Sequence changes in a minibinder against a Chloroflexota protein

The target was a sulfatase-modifying factor enzyme-like domain-containing protein from Chloroflexota.

Target sequence: MDGHKVGGGEWSRVHVAWRDVVAFCQWLSQASERMFRLPTEAEWEKASRGNDGRIFPWGDQSPDRTRCNFNMHVGDTTPVGQYPQGVSPFGALDMAGNVWEWTSSLWGKSSGRPDFAYPYDPQDGREDLSASGTMLRVLRGGAFRRSAKLVRCAMRNWHGPSLCYGDLGFRVTASHLHS

Starting binder sequence: MDADEQRVIIRTDDGDDRIIWLSFPDRSMRKWRKYDSLLRRGVSPDDPEVRRLKREILELVERLLRQ

All structures were computed, and every binding outcome was inferred from them rather than measured.

The first step changed binder aspartate 26 to proline. Asp26, in the first helix, had packed against target Arg13 and Val14 and formed a salt bridge with Arg13. Predicted binding held steady, and the parent was retained. Pro26 contacted only Val14, suggesting that the salt bridge was dispensable.

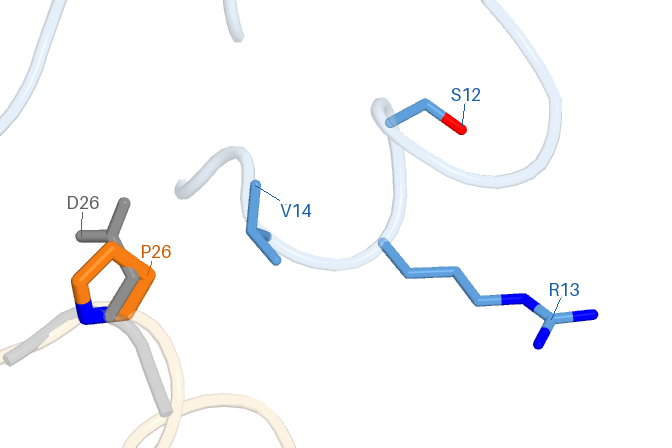
Aspartate 26 to proline near target Ser12, Arg13 and Val14, with the old side chain gray, the new one orange and target residues blue. These views use one predicted model apiece and draw its polar contacts as dashes; the text goes by what most predictions agree on, which may be fewer bonds.

Next, loop alanine 3, which grazed target Pro79 and Val80, was changed to leucine. Predicted binding was essentially unchanged. Leu3 made the same marginal contacts, so its added bulk probably found little to bury.

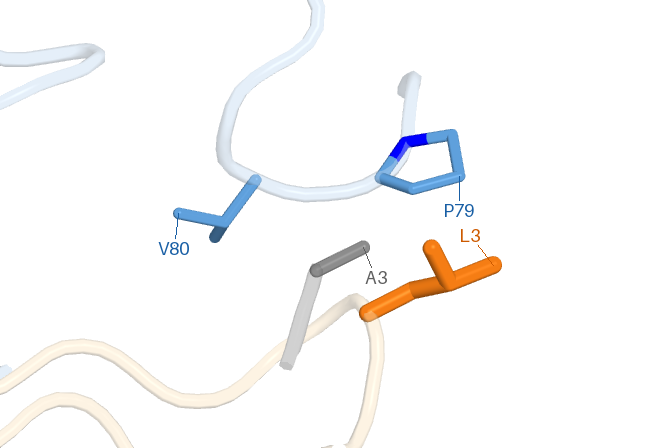
Alanine 3 to leucine near target Pro79 and Val80.

Step 3 changed arginine 11 to asparagine, in the first strand, where Arg11 had brushed target Phe90. Computed binding afterward was about the same. Asn11 had no persistent target contact, consistent with a peripheral position.

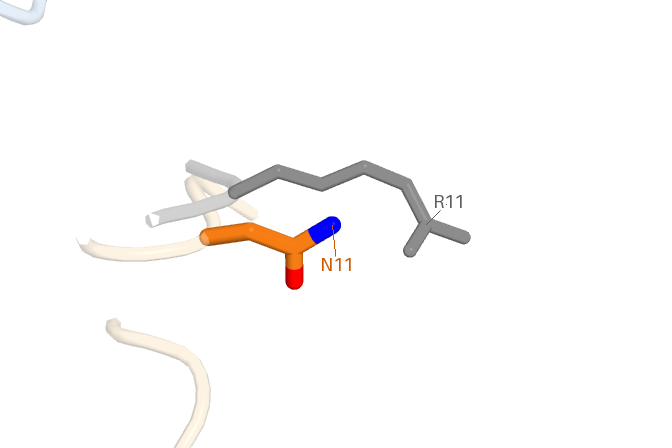
Arginine 11 to asparagine, with no target residue close enough to be drawn.

Step 4 combined arginine 11 to leucine with leucine 65 to tryptophan. Arg11 had lain near target Phe90, and Leu65, in the second helix, against target Arg34. The modelled complex was no tighter or weaker. Leu11 made no lasting contact, while Trp65 additionally reached target Ala174, Ser175 and His176. Binder Leu22 lost its packing on target Val172, possibly offsetting any benefit.

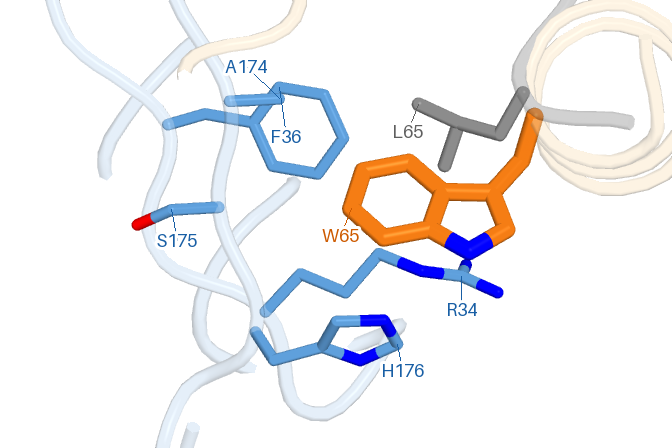
Leucine 65 to tryptophan near target Arg34, Phe36, Ala174, Ser175 and His176.

Step 5 changed isoleucine 20 to phenylalanine and arginine 30 to glutamine. Ile20, in the second strand, had shared a backbone hydrogen bond with target Ala174; Arg30 had touched target Val14 and hydrogen-bonded to the Ser12 backbone. Bearing both changes, the binder was predicted to bind with similar strength. Phe20 kept its hydrogen bond and added packing on Ala174, whereas Gln30 kept only the Val14 contact. Gains and losses may have balanced.

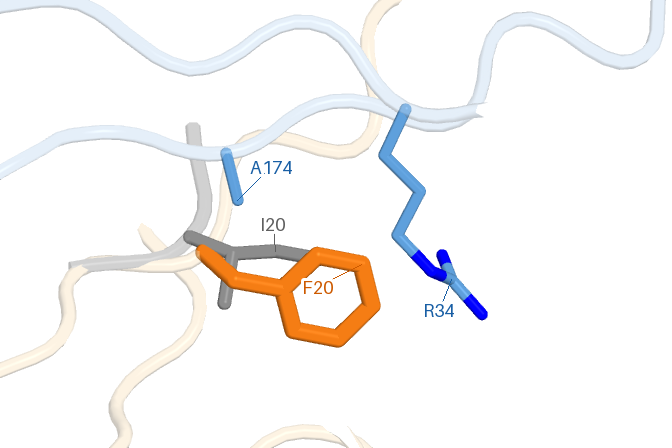
Isoleucine 20 to phenylalanine near target Arg34 and Ala174.

Step 6 examined isoleucine 19 to glutamate with tryptophan 21 to leucine, both in the second strand. Ile19 had rested on target Glu43 and Thr173, and Trp21 on target Pro39, Glu43, Trp44, Ala47, Met95 and Arg171. The prediction was no appreciable effect on binding. The binder nevertheless shifted: Glu19 lost steady contact, Leu21 took over the backbone bond to Ala174, and binder Leu22 lost its bond to target Val172. Repulsion between Glu19 and Glu43 may have promoted the shift.

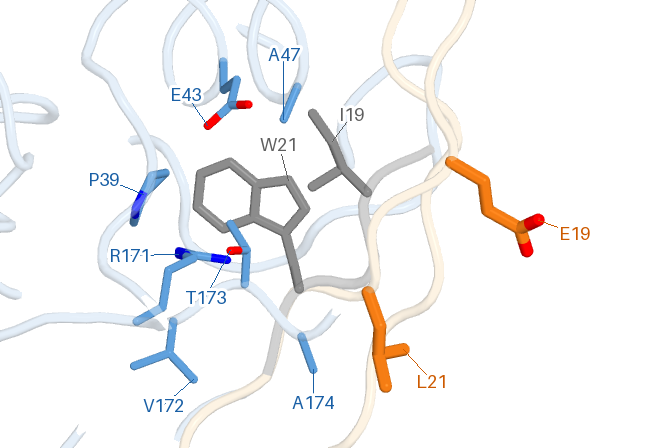
Tryptophan 21 to leucine and isoleucine 19 to glutamate near target Pro39, Glu43, Ala47 and Arg171 to Ala174.

Step 7 changed methionine 29 to glutamine. Met29, in the first helix, had nestled among target Val14, Val16, Phe24 and Phe170. Predicted binding declined. Gln29 retained only Phe170, and its polar amide probably suited this hydrophobic pocket poorly.

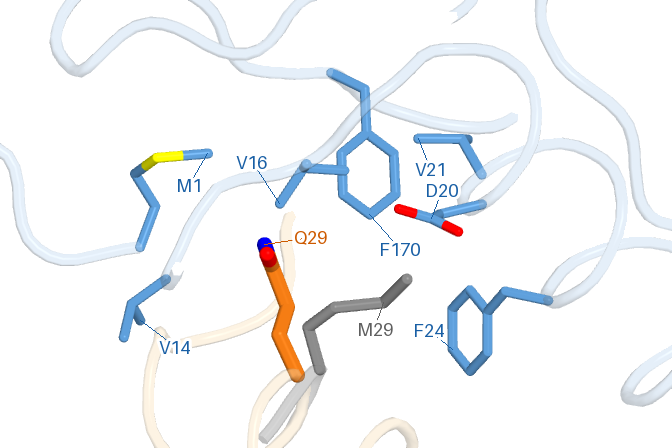
Methionine 29 to glutamine near target Val14, Val16, Phe24 and Phe170.

Leucine 58, which packed from the second helix onto target Trp27 and Ala31, was then changed to glutamate. Predicted binding was weakened. Glu58 only skimmed those residues, and a charge beside this nonpolar surface was probably costly.

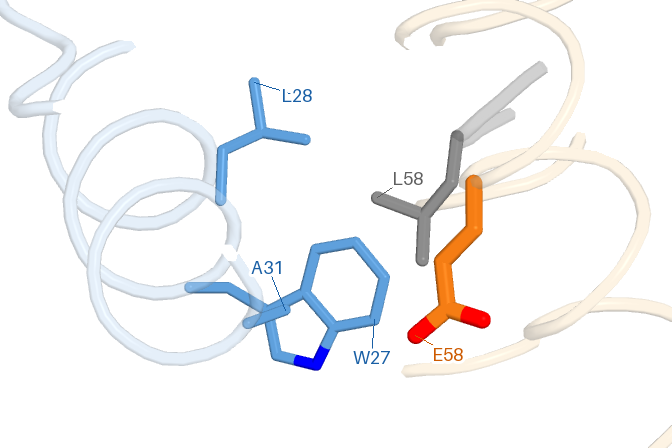
Leucine 58 to glutamate near target Trp27, Leu28 and Ala31.

Step 9 changed methionine 29 to asparagine, again in the pocket of target Val14, Val16, Phe24 and Phe170. Computed binding was far weaker. Asn29 scarcely reached Phe170, and binder Trp21 lost contact with target Met95. Polar like glutamine but shorter, asparagine presumably left the pocket emptier still.

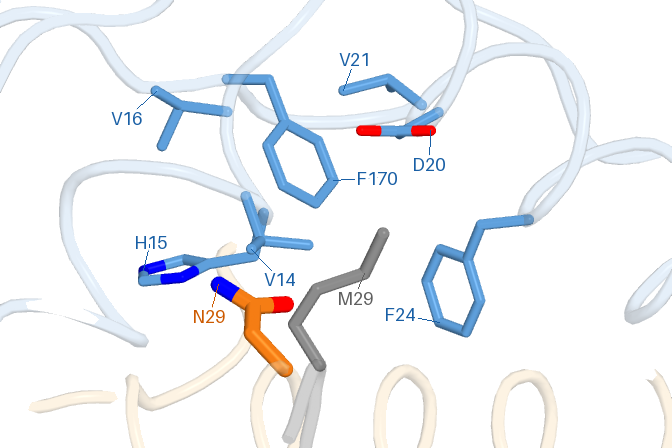
Methionine 29 to asparagine near target Val14, Val16, Phe24 and Phe170.

Step 10 introduced tryptophan 21 to leucine alone, replacing the ring that spanned target Pro39, Glu43, Trp44, Ala47, Met95 and Arg171. The modelled complex was tighter, and this design became the parent. Leu21 packed on target Pro39, Arg171 and Thr173. The reduced contact did not explain the gain, although a smaller side chain may have fitted with less strain. By comparison, Glu19 appeared to have cancelled this benefit in step 6.

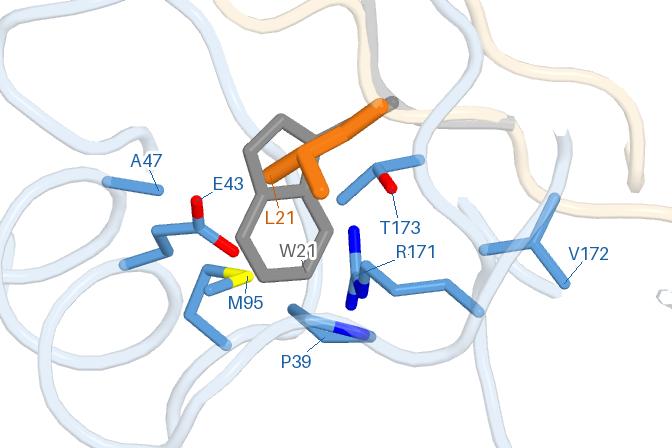
Tryptophan 21 to leucine near target Pro39, Glu43, Ala47, Met95, Arg171 and Thr173.

Step 11 paired aspartate 26 to proline with methionine 29 to phenylalanine. In this parent, Asp26 touched target Ser12 and Arg13, and Met29 touched target Val14, Phe24 and Phe170. Bearing both changes, the binder was predicted to bind more strongly, and both were carried forward. Pro26 lay against target Glu10, Trp11 and Val14, while Phe29 added target Val16 and Asp20 to the methionine's contacts. Fuller packing of the pocket was a plausible reason, since proline alone had been neutral in an earlier parent, but phenylalanine was never tested separately.

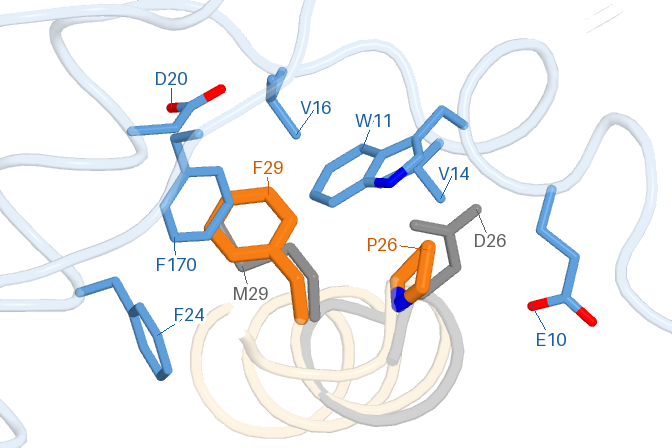
Methionine 29 to phenylalanine and aspartate 26 to proline near target Glu10, Trp11, Val14, Val16, Asp20, Phe24 and Phe170.

Step 12 changed binder phenylalanine 24 to leucine. This loop residue had contacted the target's own Phe24 and Val172. Predicted binding improved, giving a new parent. Leu24 touched only target Phe24. The contacts offered no explanation, though leucine may have eased crowding near binder Phe29.

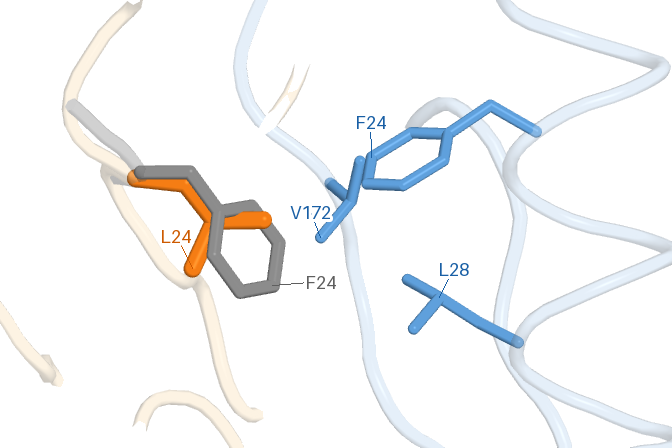
Binder phenylalanine 24 to leucine near target Phe24, Leu28 and Val172.

Step 13 changed leucine 22 to glutamate. Leu22, in the second strand, had packed on target Phe36 and Val172 and shared a backbone hydrogen bond with Val172. Predicted binding was weakened, and the parent was kept. Glu22 preserved the bond but lost the packing, probably because a carboxylate suited these nonpolar neighbors poorly. Polar links from binder Gln6, Asp13 and Ser23 to target Gly91, Lys46 and Arg171, respectively, also disappeared.

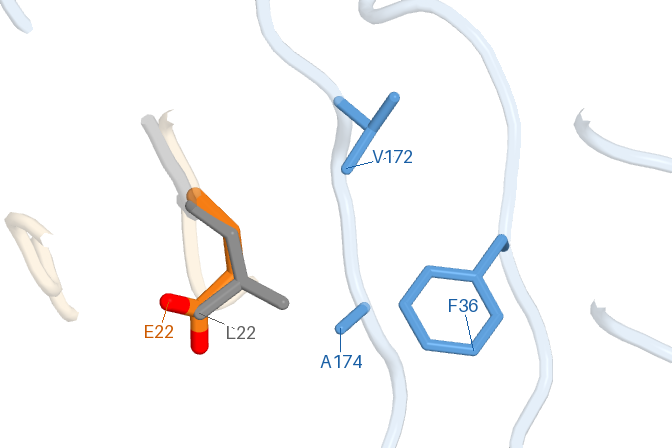
Leucine 22 to glutamate near target Phe36, Val172 and Ala174.

Alanine 3, now lightly touching target Val80 and Gly81, was next changed to phenylalanine. Computed binding was about the same. Phe3 formed a backbone hydrogen bond with Val80, which apparently added little at this edge of the interface.

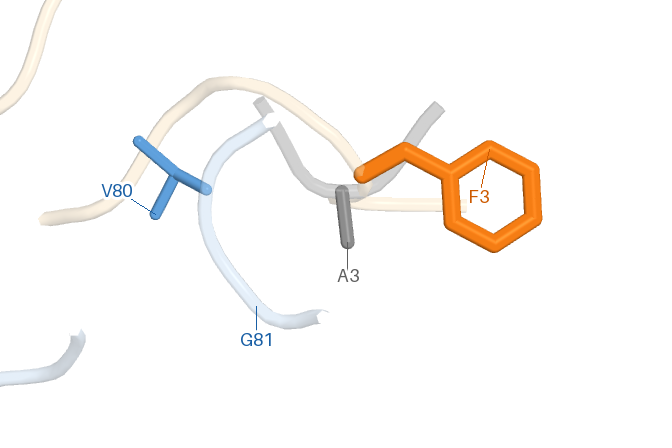
Alanine 3 to phenylalanine near target Val80 and Gly81.

Step 15 combined aspartate 4 to glutamine with leucine 58 to valine. Asp4 had grazed target Pro79 and Val80, and Leu58 had rested on target Trp27 and Ala31. The modelled complex was no different in strength, and neither change was kept. Gln4 brushed Val80, while Val58 made only faint contact with target Trp27, Ala31 and Ser32. Unless Gln4 compensated, this suggested that Glu58 had suffered more from its charge than from looser packing.

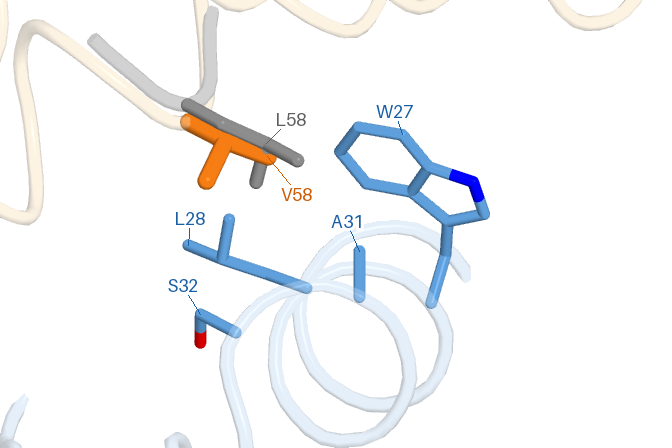
Leucine 58 to valine near target Trp27, Leu28, Ala31 and Ser32.

Step 16 changed alanine 3 to threonine and glutamate 62 to tryptophan. Ala3 had skirted target Val80 and Gly81, and Glu62, in the second helix, had formed a salt bridge with target Arg34. Bearing both changes, the binder had essentially unchanged predicted affinity. Thr3 remained marginal and Trp62 had no stable contact, suggesting that this salt bridge contributed little.

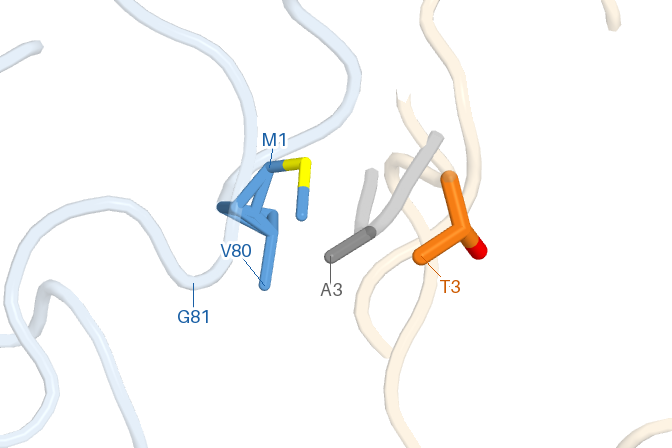
Alanine 3 to threonine near target Met1, Val80 and Gly81.

The best design was that of step 12, carrying Leu21, Leu24, Pro26 and Phe29. It was predicted to bind far better than the starting binder, with a confidently modelled interface.

Final binder sequence: MDADEQRVIIRTDDGDDRIILLSLPPRSFRKWRKYDSLLRRGVSPDDPEVRRLKREILELVERLLRQ

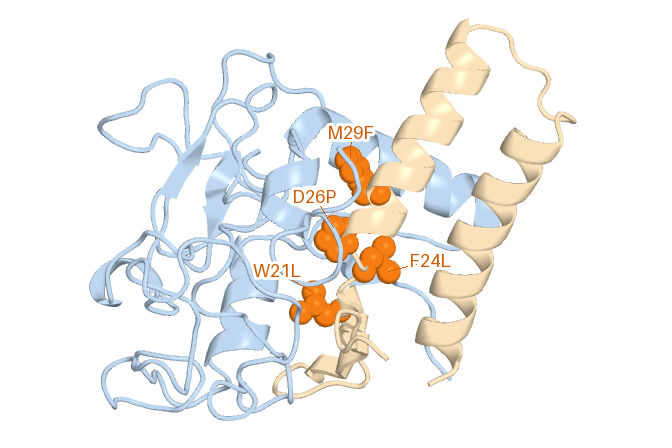
The final complex, with the target pale blue, the binder pale orange and side chains differing from the start as orange spheres.

Overall, the predictions favored well-fitted hydrophobic side chains around a binder strand whose backbone paired with target Val172 and Ala174. They favored a large nonpolar residue at binder position 29, in the pocket of target Val14, Val16, Phe24 and Phe170, with phenylalanine accompanied by Pro26 faring best. Leucine was preferred to the original aromatics at binder positions 21 and 24, and nonpolar residues suited position 22, against target Phe36 and Val172, and position 58, against target Trp27 and Ala31. Binder Val8 and Ile10 near target Phe90, and Trp32 and Tyr35 on target Trp27, also supplied packing but were never varied. The predictions disfavored polar amides at binder position 29 and glutamate at 22, 58 and probably 19, and showed no benefit from the changes tried at 3, 4, 11, 20, 30, 62 and 65.